Antibody mutations at the surface of a PilZ domain-containing protein

The target was a PilZ domain-containing protein from Nitrospirota, possibly just one domain of it. The binder, an antibody Fv, was modelled against a site made mostly of strands and nearby loops.

Target sequence: MIECREHPRIPLELQVFFSTAGHTEIREGTTFDISAGGCAVTSSTPVNPGAGVRLLIRATDLGSPITVHAASVRWARYGEFGVEFLNLTDLDRSRLSRLLHVVAPRSSPRN

Starting design: VH: QVQLVQSGAEVKKPGASVKVSCKAFGYTFTRSYIHWVRQAPGQGLEWVGWILAGNGNTNYAQKFQGRVTMTRDTSISTAYMELSRLRSDDTAVYYCAREIRYNLKVDIWGQGTMVTVSS VL: DIQMTQSPSSVSASVGDRVTIACRASESVNFMLNWYQQRPGKAPQLLIYAADNLQSGVPSRFSGSGSGTDFTLTINSLQPEDFATYYCQQTDSLPTTFGGGTKLEIK

Heavy- and light-chain residues carry the prefixes H: and L:, and target residues carry none. Numbering is sequential along each chain and follows no antibody scheme. At the start, H:E99 and H:R101 in CDR-H3 formed salt bridges with R77 and E80, respectively, while nonpolar side chains from both chains gathered around I2 and W75.

All structures and effects came from comparing computational predictions, and none was measured. Each step was judged against the baseline, the best design up to that point.

Step 1. L:A50W put tryptophan in place of a CDR-L2 alanine that rested against I2. Predicted binding was greatly reduced, and the mutation was dropped. The variant could not be placed reliably on the target, so its contacts were unknown. A space suited to a methyl group probably could not hold an indole ring.

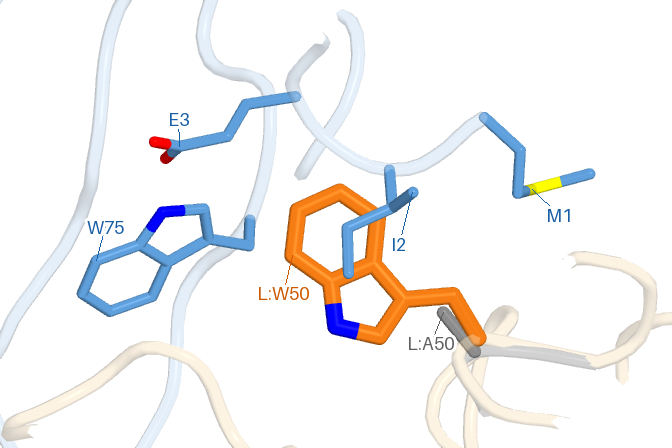
L:A50W overlaid on the baseline pose near I2, E3 and W75, with the old side chain gray, the new one orange and target residues blue. Each close-up shows one of several predicted models, with close polar atoms joined by dashes; the description keeps to bonds found in a majority of the models.

Step 2. H:L104V + L:N53P changed a CDR-H3 leucine that lay against I2 and W75 and a CDR-L2 asparagine that grazed I2. The pair was predicted to impair binding severely and was discarded. No dependable pose emerged. Valine may have been too short to reach the nonpolar patch, or proline may have distorted its loop.

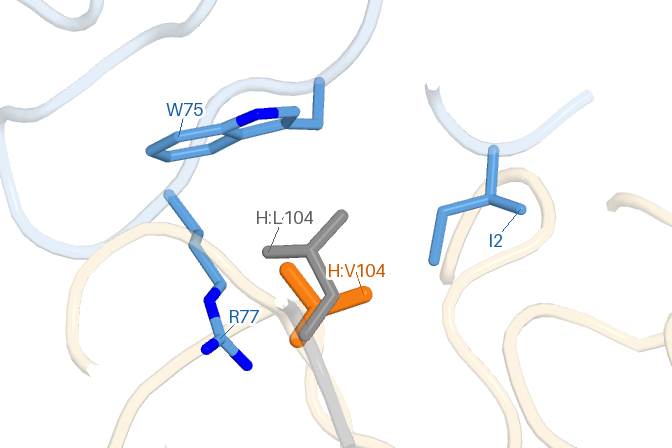
H:L104V overlaid on the baseline pose, with I2, W75 and R77.

Step 3. L:F31R replaced a CDR-L1 phenylalanine that contacted P49, R74 and W75. Predicted binding was reduced, so phenylalanine stayed. The modelled complex was too uncertain to interpret, although a positive charge beside R74 would plausibly be unfavorable.

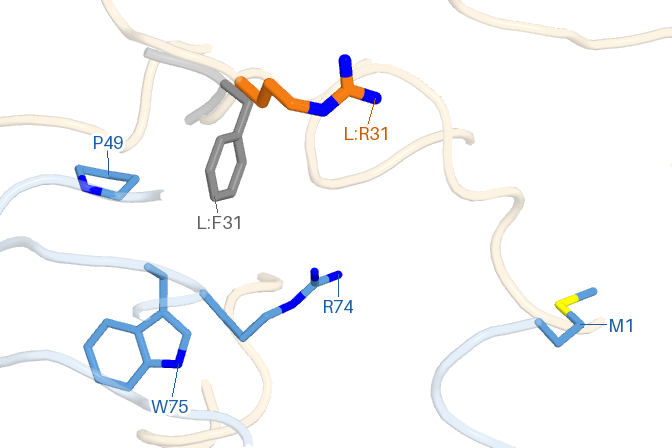
L:F31R beside P49, R74 and W75.

Step 4. H:Y33N + H:Y102A removed two tyrosines, the first hydrogen-bonded to E80 from CDR-H1 and the second lying against R9 and D33 from CDR-H3. Predicted binding was sharply reduced, and the baseline stood. There was no trustworthy pose to inspect. Losing the bond to E80 was one possible cause, but this step could not separate the two mutations.

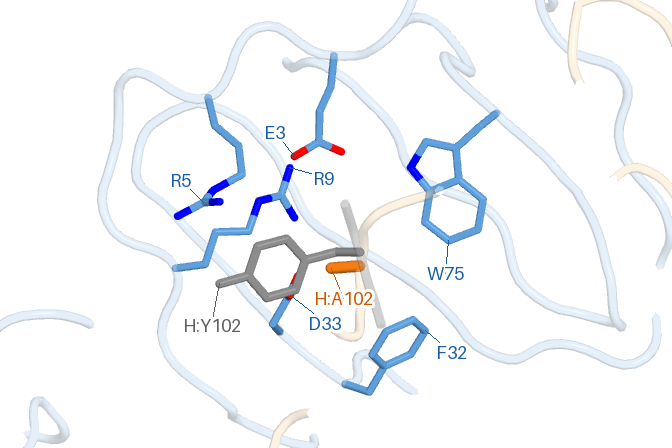
H:Y102A overlaid on the baseline pose, with R9, F32, D33 and W75.

Step 5. H:N103D + L:L94A altered a CDR-H3 asparagine that brushed I2 and a CDR-L3 leucine that leaned on Y78. The pair was predicted to improve binding and became the baseline. H:D103 formed a salt bridge with R5. H:A94 kept little contact with Y78, but L:T96 now packed against that ring. The new charge pair was a likely source of the gain, though neither mutation was tested alone.

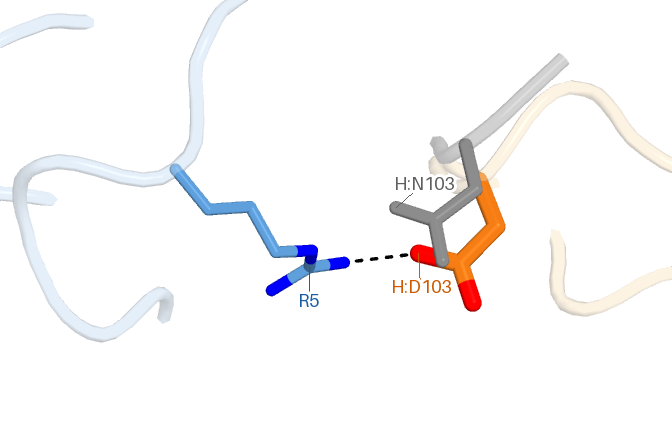
H:N103D and the target's R5.

Step 6. H:Y102G removed the side chain that lay against R9 and D33. Predicted binding was greatly improved, and glycine was carried forward. It made only light contact with R5, R9, F32 and W75, while its neighbor H:R101 gained a backbone hydrogen bond to R9. Less bulk, or greater backbone freedom, probably let the loop settle against the target. A side chain can make contacts and still be a burden.

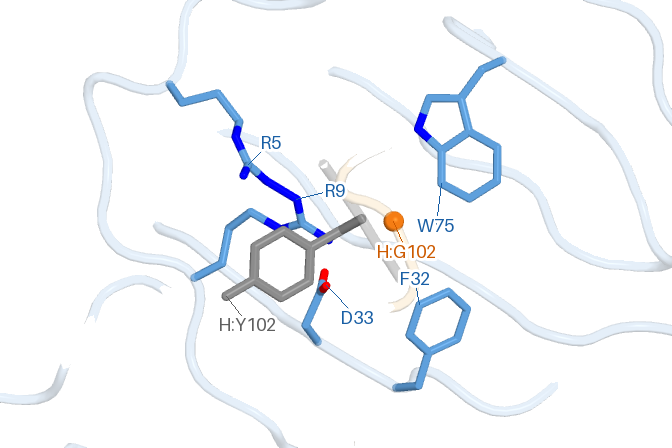
H:Y102G among R5, R9, F32, D33 and W75.

Step 7. H:D103E + L:M32L lengthened the acid, which by now paired with R9, and replaced a CDR-L1 methionine lying against W75 and R77. Predicted binding was essentially unchanged, and neither mutation was kept. H:E103 had no stable partner, L:L32 only grazed R77, and the backbone bond from H:R101 to R9 disappeared. The contacts did not explain why these losses cost so little.

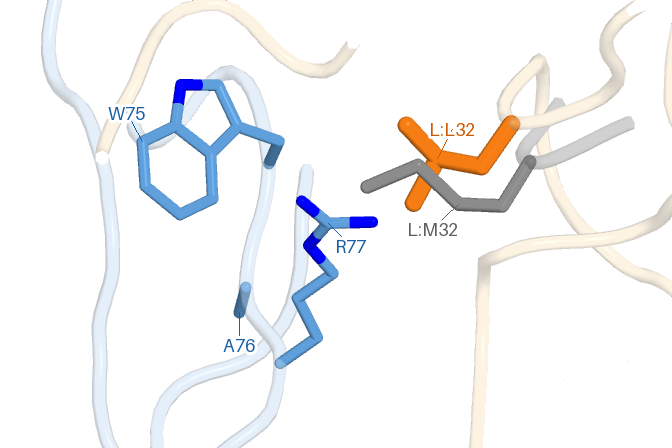
L:M32L next to W75, A76 and R77.

Step 8. H:L104W + L:T91W introduced two tryptophans. The leucine had covered I2 and W75, and the CDR-L3 threonine had hydrogen-bonded to R77 through both backbone and side chain. The combination was predicted to impair binding heavily and was rejected. No reliable arrangement was found, and crowding by either large ring was a reasonable explanation.

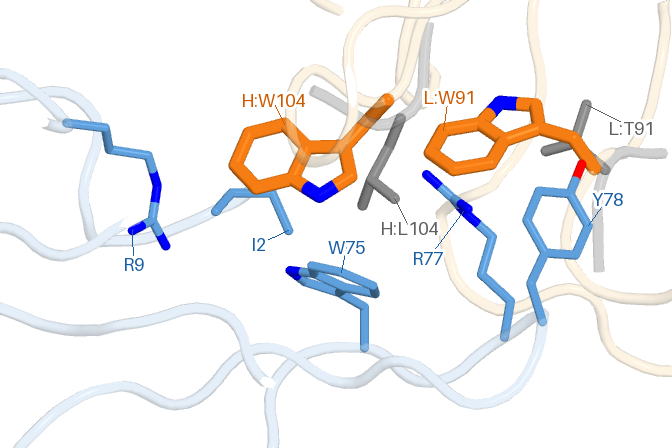
H:L104W + L:T91W with I2, W75, R77 and Y78.

Step 9. L:N30S + L:N53K changed asparagines in CDR-L1 and CDR-L2 that lightly touched P49 and I2, respectively. Predicted binding stayed about the same, and the baseline was retained. Neither new residue held a lasting contact, which suggested that these peripheral asparagines had contributed little.

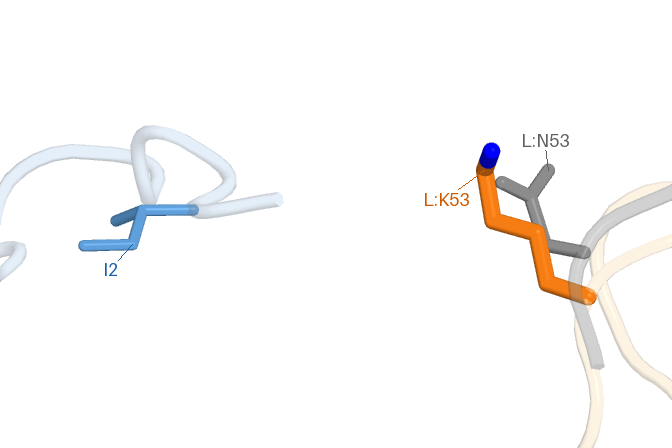
L:N53K and the target's I2.

Step 10. H:G102L + L:D92N replaced the glycine that skimmed R5, R9, F32 and W75, along with a CDR-L3 aspartate in faint contact with A76 and R77. Predicted binding was much reduced, and both were dropped. H:L102 pressed against R9, F32, D33 and W75, while L:N92 remained marginal. H:R101 lost its backbone bond to R9, and H:R31 lost its packing on P11. The branched leucine may have displaced the heavy chain, though removing the light-chain charge could also have mattered.

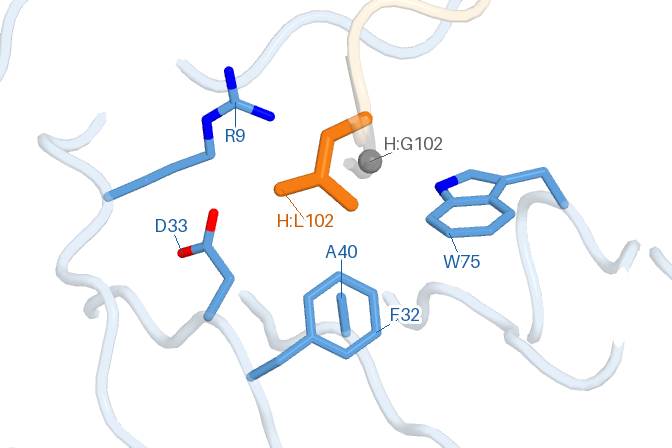
H:G102L among R9, F32, D33, A40 and W75.

Step 11. L:F31I + L:N53T exchanged the phenylalanine, then lying against I2, R74 and W75, and the asparagine at the edge of I2. The pair left predicted binding about level and was not adopted. L:I31 made no persistent contact, L:T53 brushed M1, and the backbone bond from H:R101 to R9 was lost. The aromatic ring seemed dispensable, so step 3 more likely reflected the arrival of arginine than the loss of phenylalanine.

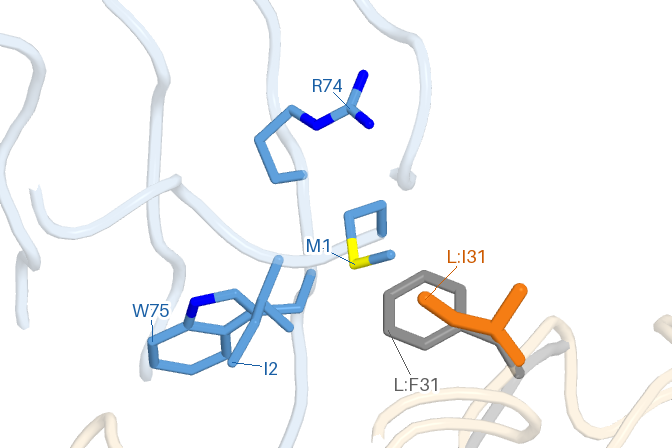
L:F31I with M1, I2, R74 and W75.

Step 12. H:D107L made a nonpolar residue of a CDR-H3 aspartate that had no regular contact with the target. Predicted binding was practically unchanged, and aspartate remained. Leucine found no partner either, so the position probably lay outside the working interface.

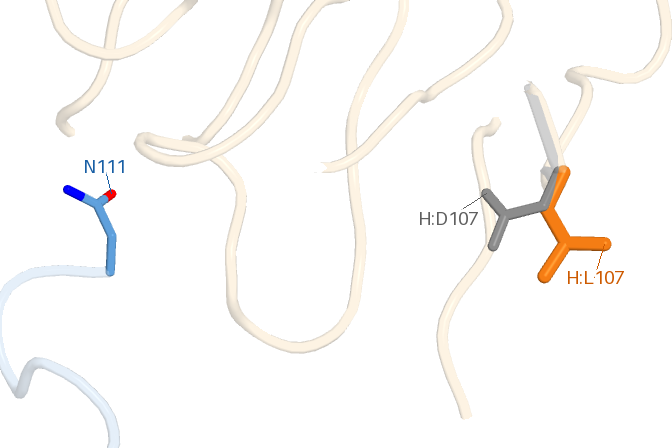
H:D107L and the target's N111.

Step 13. H:G102E + H:D103Y changed adjacent loop residues, the glycine close to R5, R9, F32 and W75 and the aspartate paired with R9. Predicted binding was strongly reduced, and the baseline held. H:E102 lay against R9 and D33, bringing its negative charge close to that of D33. H:Y103 contacted R110 and N111 and hydrogen-bonded to the R110 backbone. Repulsion, the lost salt bridge and loss of the backbone bond from H:R101 to R9 probably outweighed these additions.

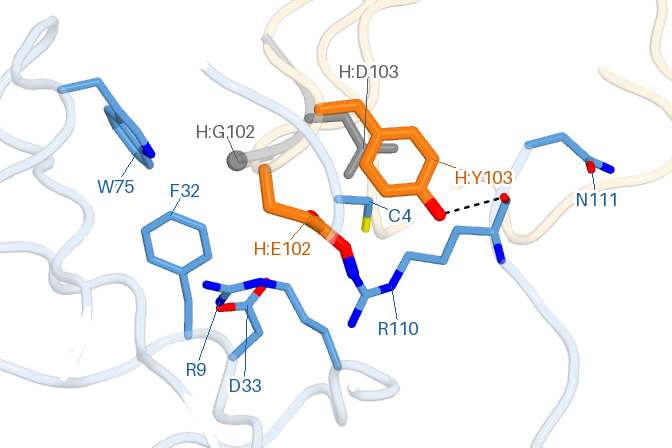
H:G102E + H:D103Y with R9, D33, R110 and N111.

Step 14. H:G102A + L:F31H added a methyl group to the lightly contacting glycine and replaced the phenylalanine on I2, R74 and W75. Predicted binding was improved, and both mutations entered the baseline. H:A102 nestled against F32 and W75, whereas L:H31 only brushed I2 and R74. The methyl plausibly filled a small hollow without displacing the loop, although histidine may have contributed. Alanine's acceptance here also pointed toward H:Y33N as the problem in step 4, albeit in a different background.

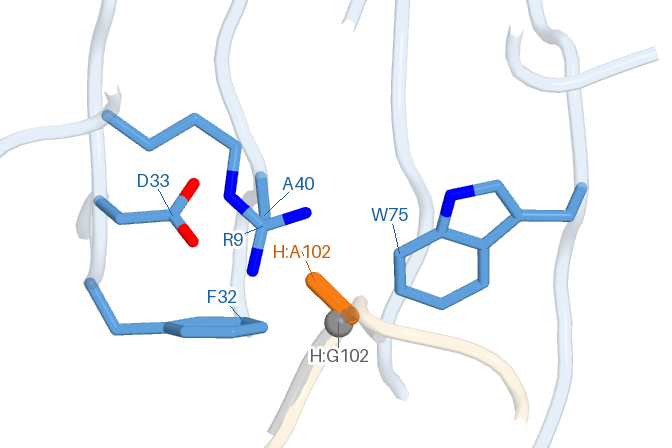
H:G102A beside R9, F32, D33, A40 and W75.

Step 15. H:A102E placed an acid where the methyl group had met F32 and W75. This single mutation was predicted to impair binding greatly, and alanine was kept. Glutamate again sat close to D33. L:T91 gained a hydrogen bond to R77, but H:R101 lost its backbone bond to R9, L:N30 its packing on P49, and L:M32 its packing on R77. Like-charge repulsion and added bulk appeared to disturb both chains.

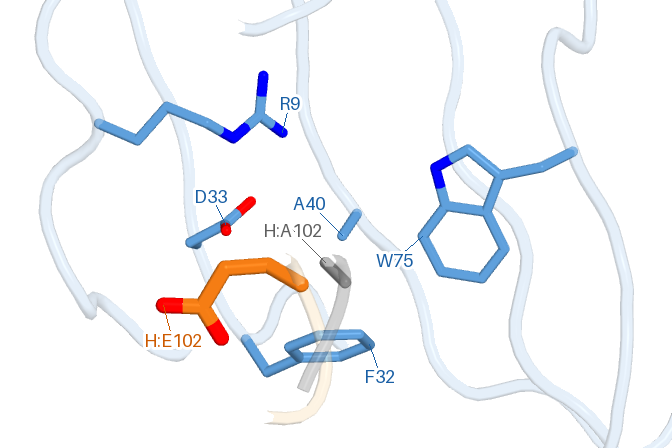
H:A102E with R9, F32, D33 and W75.

Step 16. H:R31N + H:A102Y shortened a CDR-H1 arginine that rested on P11 and restored tyrosine where alanine contacted F32 and W75. Predicted binding was reduced by a wide margin, and the pair was set aside. The complex could not be modelled with confidence. Crowding by tyrosine would agree with step 6, but a cost from H:R31N could not be excluded.

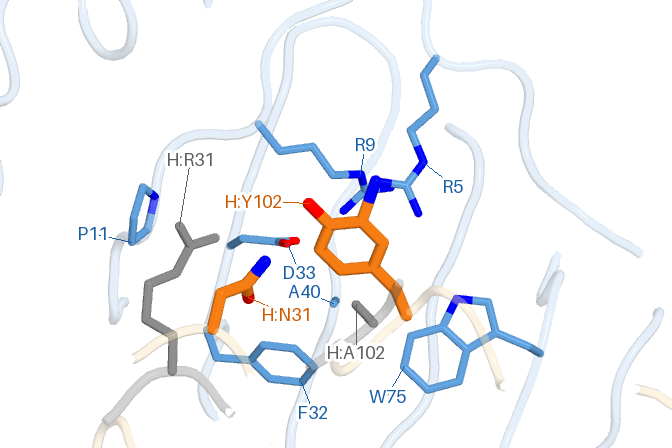
H:R31N + H:A102Y with R9, P11, F32, D33 and W75.

Step 17. H:Y27K + H:T28A altered two CDR-H1 residues that lacked stable target contacts. There was no appreciable change in predicted binding, so the baseline remained. H:K27 just reached P109 and R110, and H:A28 grazed R110. Such glancing contacts with the end of the target chain probably offered little.

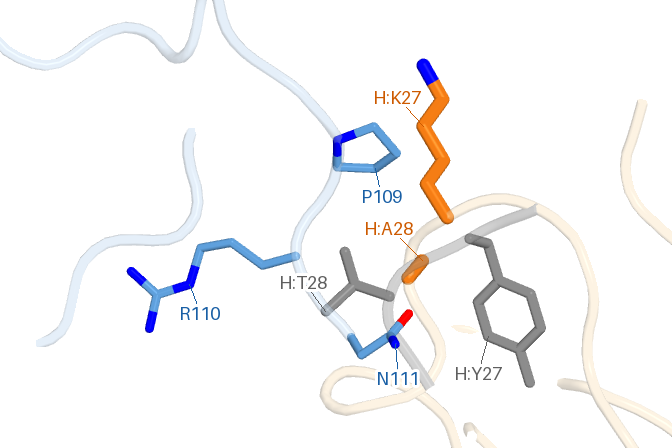
H:Y27K + H:T28A near P109, R110 and N111.

Step 18. H:W50M + H:A102N replaced a CDR-H2 tryptophan lying against Y78 and the alanine on F32 and W75. Predicted binding was roughly unchanged, and neither mutation was carried forward. H:M50 still covered Y78. H:N102 fitted against R9, F32, D33, A40 and W75 and hydrogen-bonded to D33 and W75. L:T91 gained a hydrogen bond to R77, while H:R101 lost its backbone bond to R9. Asparagine's polar bonds may have paid for its bulk, something the similarly sized leucine could not do.

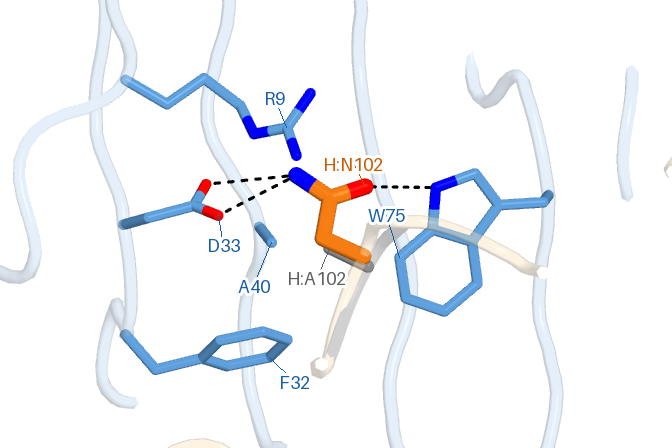
H:A102N among R9, F32, D33, A40 and W75.

The best design overall came from step 14 and differed from the start by H:Y102A + H:N103D + L:F31H + L:L94A. Its predicted binding was greatly improved over the starting design, and its interface was modelled with confidence.

Final design: VH: QVQLVQSGAEVKKPGASVKVSCKAFGYTFTRSYIHWVRQAPGQGLEWVGWILAGNGNTNYAQKFQGRVTMTRDTSISTAYMELSRLRSDDTAVYYCAREIRADLKVDIWGQGTMVTVSS VL: DIQMTQSPSSVSASVGDRVTIACRASESVNHMLNWYQQRPGKAPQLLIYAADNLQSGVPSRFSGSGSGTDFTLTINSLQPEDFATYYCQQTDSAPTTFGGGTKLEIK

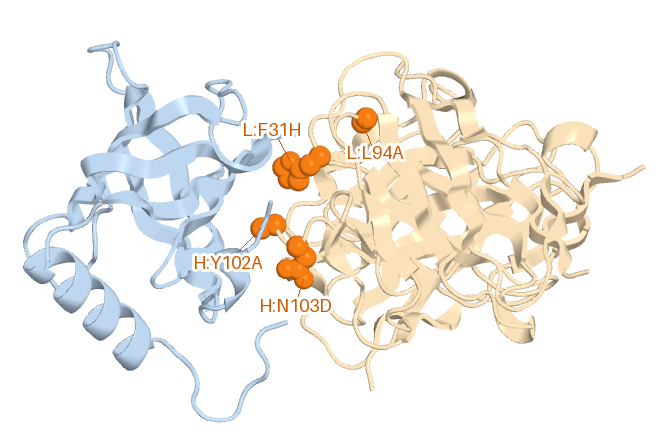
The whole final complex, with the target pale blue, the binder pale orange and side chains that differ from the start as orange spheres.

The predictions favored a binder whose CDR-H3 matched the target's charges. H:E99 paired with R77, H:D103 with R5 and R9, and H:R101 with E80. That arginine also lay against F32 and hydrogen-bonded to T42 and, through the backbone, to R9. Around this core, H:L104 covered I2 and W75, L:M32 met W75 and R77, and the backbone at L:T91 bonded to R77. H:Y33 bonded to E80 and shared Y78 with H:W50, while H:R31 on P11 and L:N30 on P49 completed the rim. Several of these roles rested on modelled contacts alone, since H:E99 and H:R101 were never varied and the others changed only in pairs.

The clearest preference was for a small residue at H:102, facing F32, D33 and W75. Alanine or glycine suited it best, and asparagine was tolerated in one pair. Tyrosine and glutamate were disfavored there, as was leucine in the pair tested. The predictions also argued against bulk at L:50 and arginine at L:31 and, less directly, for keeping H:Y33, H:L104 and L:T91. Peripheral positions such as H:27, H:28 and H:107 accepted the changes tried but offered no predicted gain.